# Nanobody variants against a Bacillota gamma-glutamylcyclotransferase

Target, gamma-glutamylcyclotransferase from Bacillota: MMKMKTKIYIAYGSNMDERQMAFRCPEAELLGTGLLEGWRLMFKGSKTGAYATIEKEKGLTVPILLWRISEKDEERLDRYEGFPSFYYKRTIQATRTGANDEDLGKTRGMVYIMHEERKLGVPSIHYLEVLAKAYEKFGFDEEILGEAYDYSDREPEKVPPESLPCLW

Starting nanobody (both chains numbered sequentially): EVQLVESGGGVVQPGGSLRLSCAASGFTVDKRFMYWYRQAAGIERELIASILRTGSPAYVDSVKGRFTISRDNSENTMYLQMNSLRAEDTGLYYCAALAKVGTKYRRYWGQGTLVTVSS

Every structure and binding outcome here was computed rather than measured.

## Trial 1: F33N+A99L

Phe33 in CDR1 became a polar asparagine, and Ala99 in CDR3 a bulkier leucine. Their contacts were unknown because the starting nanobody, the initial reference, could not be placed reliably on the target. The pair was computed to be unfavorable. Placement remained uncertain, leaving no structural explanation.

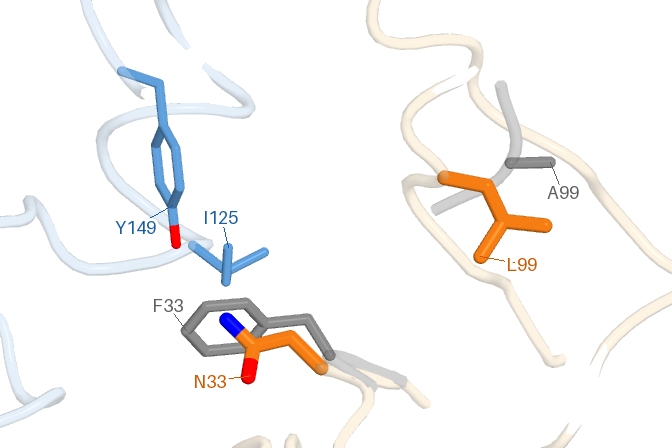
F33N+A99L near target Ile125 and Tyr149, with the old binder overlaid on the new pose, old side chains gray, new ones orange and target residues blue. Dashes in these pictures mark polar contacts in a single prediction; the text counts only contacts that most of the models share.

## Trial 2: R107H

CDR3 Arg107, with no established partner in the starting design, became histidine. This mutation was computed to be unfavorable. Losing positive charge may have hurt against an acidic target, but no dependable pose supported that reading.

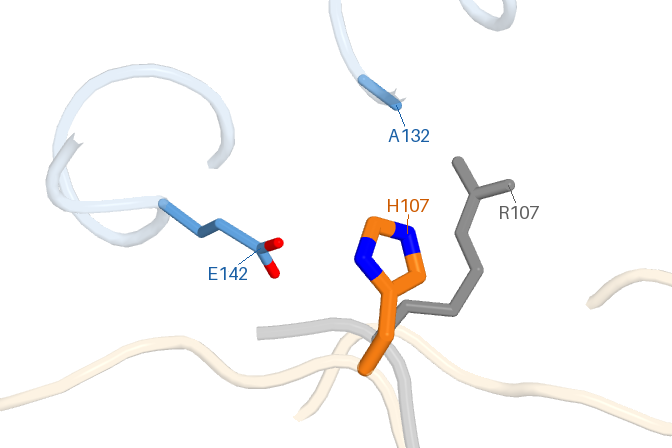
R107H near target Ala132 and Glu142, with the old binder overlaid on the new pose.

## Trial 3: K104I

Hydrophobic isoleucine replaced CDR3 Lys104, whose contacts were likewise undefined. The computed effect was unfavorable. Another positive charge was gone, although the binding geometry was too uncertain to establish a cause.

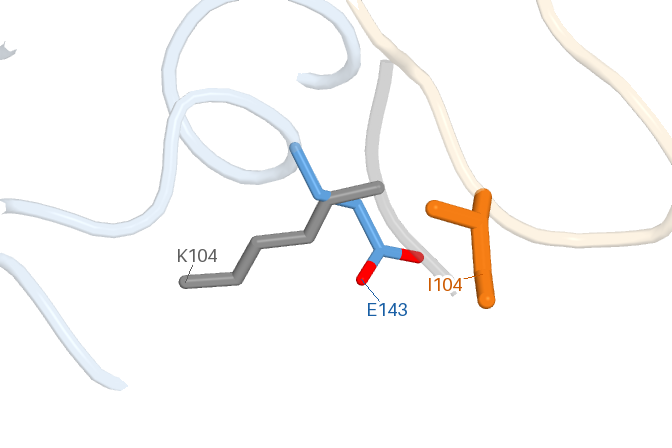
K104I near target Glu143, with the old binder overlaid on the new pose.

## Trial 4: S50G

Ser50 in CDR2, also without assignable contacts, lost its side chain. The change was computed to be roughly neutral, and the starting design remained the reference. No clear binding mode emerged.

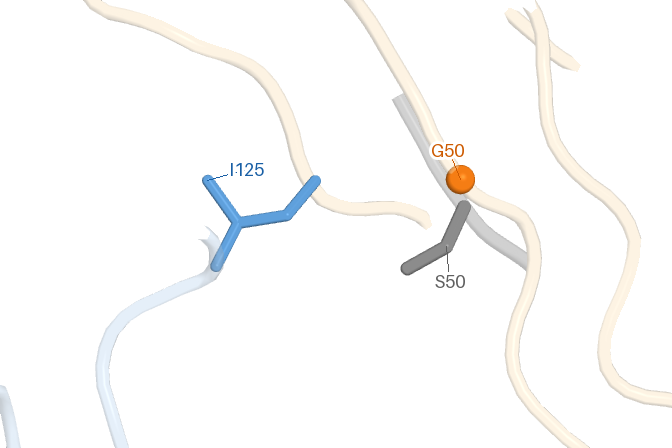
S50G near target Ile125.

## Trial 5: F33D+T54S+P57T

Phe33 became aspartate, while in CDR2 Thr54 became serine and Pro57 became threonine. None had known partners. Together they were computed to be favorable, and this variant became the reference.

The nanobody now had a credible pose. Its Ser54 hydrogen-bonded to target Asp150, while Asp33 and Thr57 grazed target Gly146 and Tyr149, respectively. Removing an aromatic ring or a proline's backbone constraint may have let the loops settle against this helix, but no mutation was tested alone.

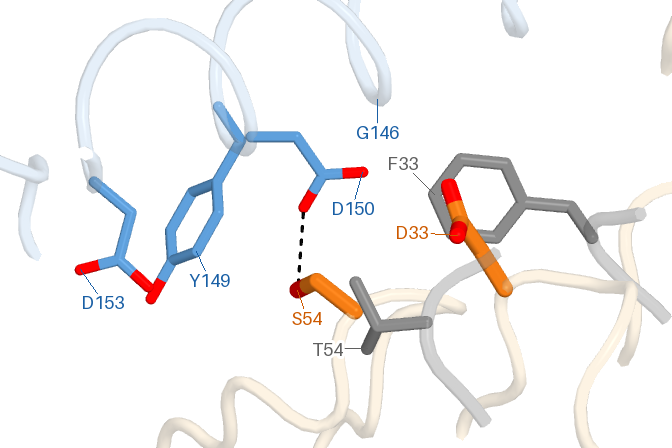
F33D+T54S with target Gly146, Tyr149, Asp150 and Asp153.

## Trial 6: T57I+R107H

Binder Thr57, lightly touching target Tyr149, became isoleucine, and Arg107, salt-bridged to target Glu129 and Glu142, became histidine. The combination was computed to be strongly unfavorable, and the pose became unreliable. Shorter and mostly neutral, histidine probably could not bridge the glutamates. That fit trial 2, although T57I may have contributed.

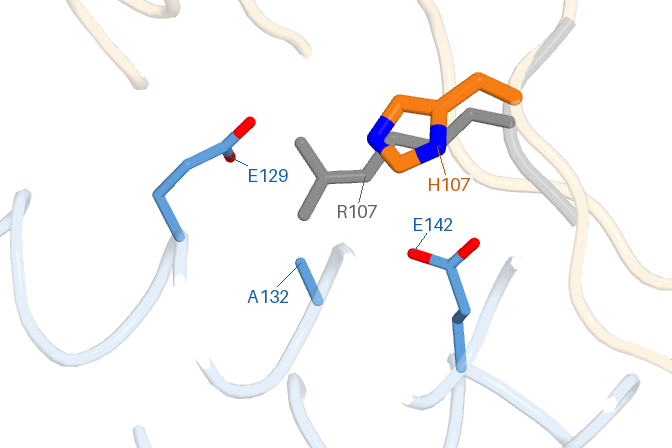
R107H with target Glu129, Ala132 and Glu142, the variant overlaid on the earlier pose.

## Trial 7: D33F+T103G

Binder Asp33, which skimmed target Gly146, reverted to phenylalanine, and CDR3 Thr103, in marginal contact with target Asp141, became glycine. The computed result was unfavorable, with no trustworthy placement. The ring might have crowded the helix, or glycine might have loosened CDR3.

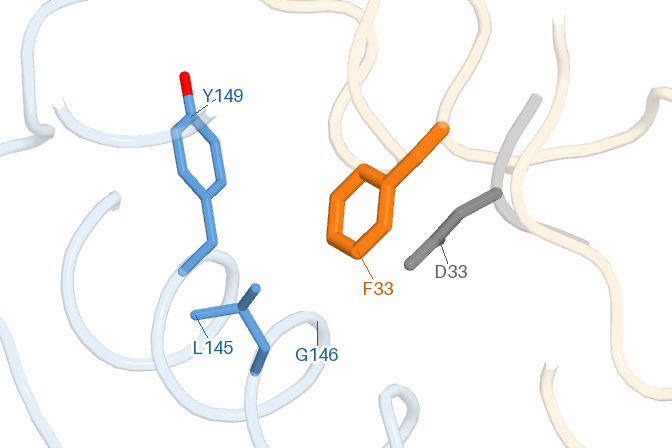
D33F with target Leu145, Gly146 and Tyr149.

## Trial 8: T57V+R106E

Valine replaced binder Thr57 at the edge of target Tyr149, and glutamate replaced CDR3 Arg106, which rested against target Gly139. These mutations were computed to be highly unfavorable, and contacts could no longer be assigned. Charge reversal near an acidic stretch of the target was a plausible cause, though position 57 also lost its hydroxyl, as in trial 6.

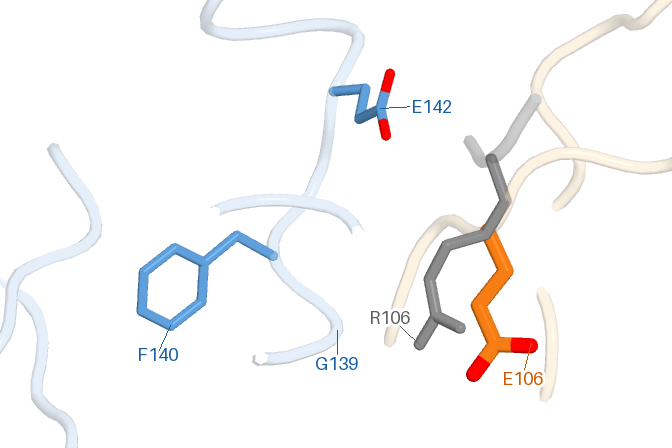
R106E with target Gly139, Phe140 and Glu142.

## Trial 9: L52W

CDR2 Leu52, which lay against target Tyr149, was enlarged to tryptophan. This single mutation was computed to be strongly favorable and was carried forward.

Trp52 covered target Leu128 and Gly146 as well as Tyr149, while binder Ser56 gave up its packing against that tyrosine. A glycine leaves room on a helix surface, and the broad indole ring probably filled that space while burying neighboring hydrophobic groups.

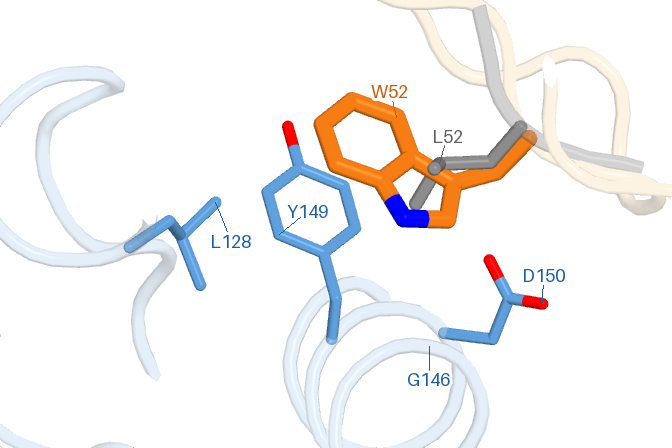
L52W with target Leu128, Gly146, Tyr149 and Asp150.

## Trial 10: D33Q

In the new reference, binder Asp33 sat near the like charge of target Asp150. Replacing it with neutral glutamine was computed to be strongly unfavorable.

Gln33 hydrogen-bonded to the backbone of target Glu142, and binder Ser56 switched its hydrogen bond from target Asp153 to Asp150. In CDR3, Lys104 traded its hydrogen bond to the target Gly139 backbone for packing and left target Asp141, while Tyr105 gained contact with target Phe140. This rearrangement may have outweighed any relief of repulsion, but the contacts did not clearly explain so large a loss.

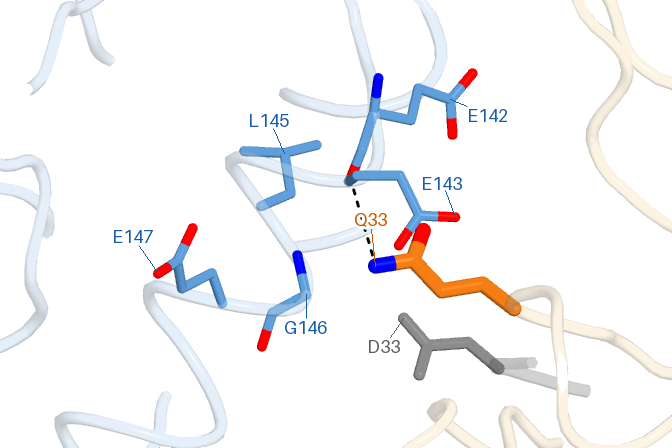
D33Q with target Glu142, Glu143, Leu145, Gly146 and Glu147.

## Trial 11: D33Q+A58I

Binder Asp33, near target Asp150, again became glutamine, and CDR2 Ala58, which only brushed target Ile125 and Tyr149, became isoleucine. Computed to be favorable, the pair entered the reference.

The pose shifted, with Ile58 nestled against both of those hydrophobic residues. Binder Gln33 and Arg53 made backbone hydrogen bonds to target Glu143, while Tyr35 and Ser56 hydrogen-bonded to target Glu142 and Asp150, respectively. Binder Leu47 left target Ile125 and Glu129, and Arg53 lost its salt bridge to target Glu143. Comparison with trial 10 credited the gain to A58I in this background, probably through better hydrophobic packing.

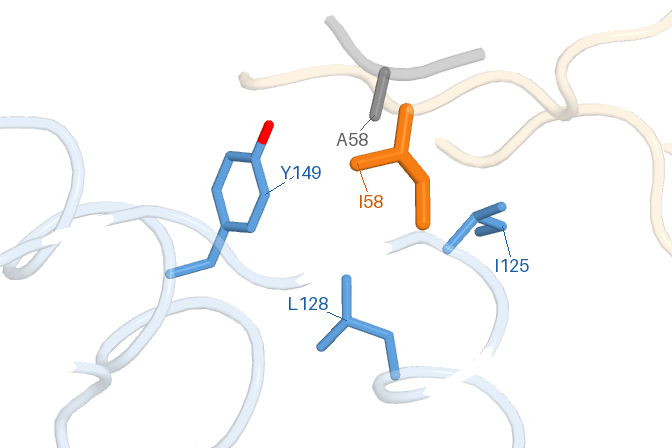
A58I with target Ile125, Leu128 and Tyr149.

## Trial 12: Q33K+W52H+S54K

Lysines replaced binder Gln33 and Ser54, hydrogen-bonded to target Glu143 and Asp150, respectively, and histidine replaced Trp52 over target Gly146. The set was computed to be very unfavorable.

Neither lysine found a lasting partner, while His52 packed against and hydrogen-bonded to target Asp150. The nanobody moved, gaining framework contacts through Tyr37, Glu44 and Leu47 but losing those from Tyr35 and Arg53 to target Glu142 and Glu143. Losing the indole was a likely contributor, and added positive charge did not compensate.

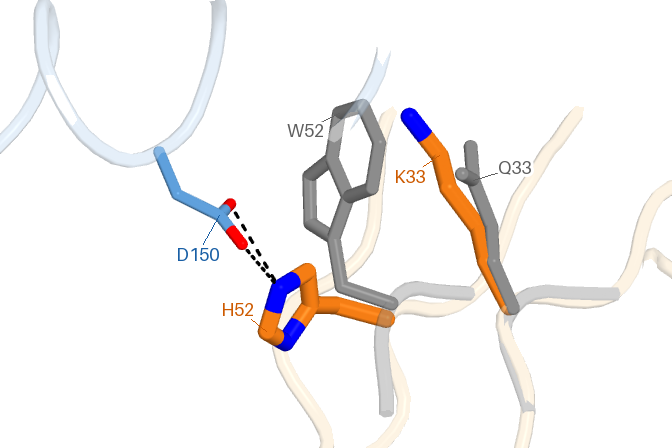
W52H+Q33K with target Asp150, the old binder overlaid on the new pose.

## Trial 13: Q33Y+K104V

Binder Gln33, with its backbone hydrogen bond to target Glu143, became tyrosine. Lys104, salt-bridged to target Asp101 and touching target Gly139, became valine. The computed outcome was strongly unfavorable.

In a shifted pose, Tyr33 hydrogen-bonded to target Asp150 and the backbone of Gly146 and Glu147, and Val104 leaned on target Asp141. Binder Ser56 lost its bond to target Asp150. The new contacts apparently could not repay this disruption and the missing lysine salt bridge.

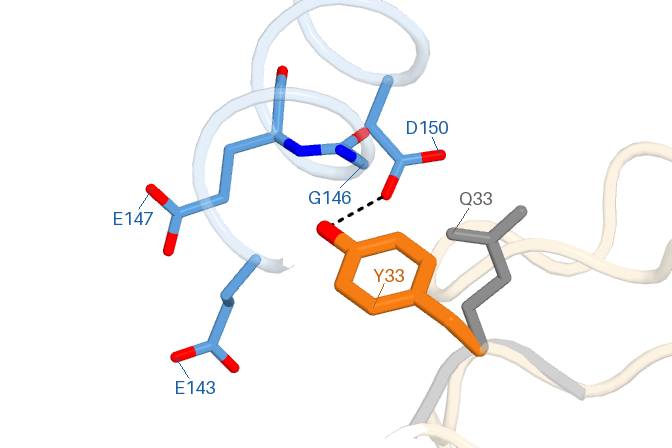
Q33Y with target Glu143, Gly146, Glu147 and Asp150, the old binder overlaid on the new pose.

## Trial 14: W52N

Binder Trp52, lying over target Gly146, was reduced to asparagine. On its own, this was computed to be highly unfavorable.

Asn52 contacted target Tyr149 and hydrogen-bonded to target Asp150, but the nanobody shifted, and its Gln33, Tyr35 and Arg53 lost their hydrogen bonds to target Glu142 and Glu143. Together with the leucine and histidine variants, this suggested that a large ring here held the surrounding contacts in register.

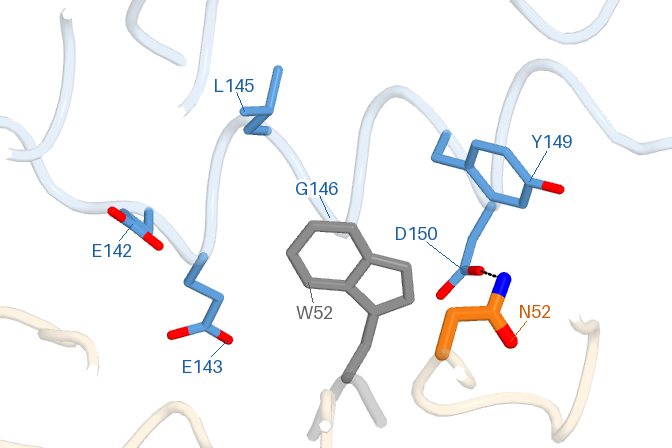
W52N with target Glu142, Glu143, Leu145, Gly146, Tyr149 and Asp150.

## Trial 15: Y59V+Y105V

Two binder tyrosines became valine. Tyr59 in CDR2 scarcely reached target Ile125, whereas Tyr105 in CDR3 lay against target Phe140 and Asp141 and shared a main-chain hydrogen bond with target Gly139. The double mutation was computed to be strongly unfavorable and left no reliable pose. Tyr105, with more to lose, was the likelier cause, though it was not tested separately.

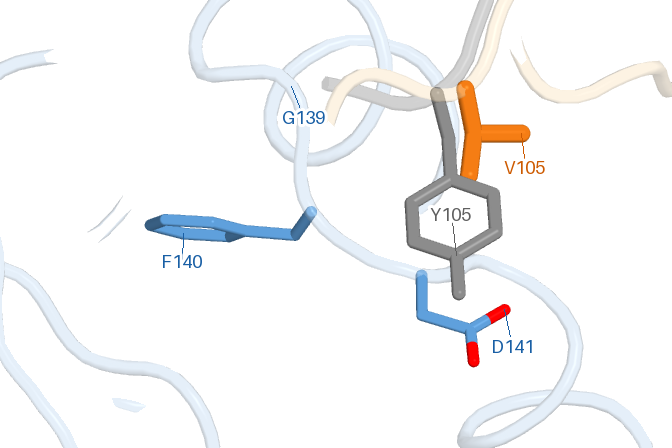
Y105V with target Gly139, Phe140 and Asp141.

## Trial 16: Y59I

Binder Tyr59, at the fringe of target Ile125, became isoleucine. The mutation was computed to be favorable and was kept. Ile59 made the same glancing contact, so the contacts did not explain the gain. The ring was evidently dispensable here, which strengthened the suspicion of Y105V in trial 15.

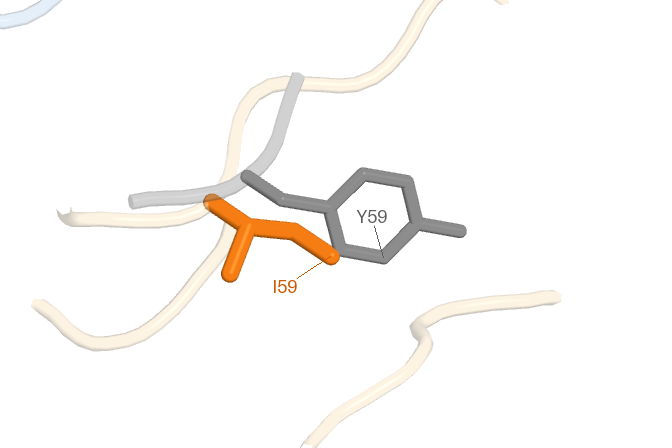
Y59I, with no target residue close enough to be drawn.

## What the predictions favor against this target

The best design came from trial 16 and carried F33Q+L52W+T54S+P57T+A58I+Y59I. Its binding was computed to be far more favorable than the start's, with a confidently modelled interface.

Final sequence: EVQLVESGGGVVQPGGSLRLSCAASGFTVDKRQMYWYRQAAGIERELIASIWRSGSTIIVDSVKGRFTISRDNSENTMYLQMNSLRAEDTGLYYCAALAKVGTKYRRYWGQGTLVTVSS

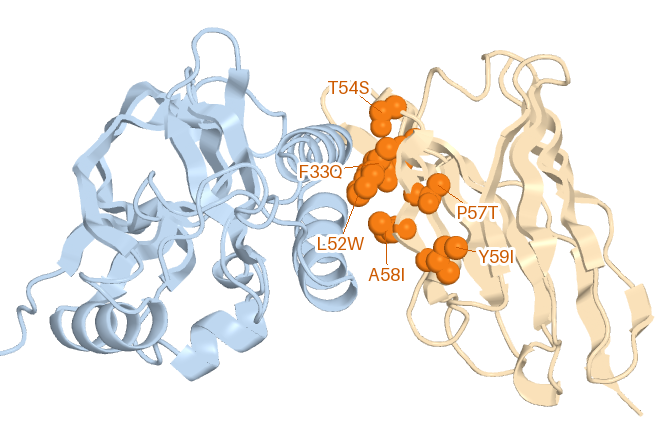
The final complex, with the target pale blue, the binder pale orange and side chains that differ from the start as orange spheres.

The predictions favored a hydrophobic center in CDR2: a large aromatic at 52 over target Leu145, Gly146 and Tyr149, and a branched aliphatic at 58 against target Ile125. These had the clearest support. Isoleucine also outperformed tyrosine at 59, for unclear reasons.

Polar contacts, mostly untested individually, surrounded that center. The small hydroxyl side chains of binder Ser54 and Ser56 suited target Asp150, Tyr35 and Leu98 met target Glu142, and Arg53 engaged target Glu143 and Glu147. In CDR3, the models favored long cationic side chains, with Lys104 joining Thr103 at target Asp101 and Arg107 bridging target Glu136 and Glu142. Aromatic Tyr105 covered the target loop from Gly139 to Asp141.

The predictions argued against shrinking position 52, removing or reversing CDR3's positive charges, and probably trimming Tyr105. Position 33 depended on context, with glutamine accepted only alongside Ile58. New hydrogen bonds or extra lysines were no guarantee of better predicted binding when existing contacts were displaced.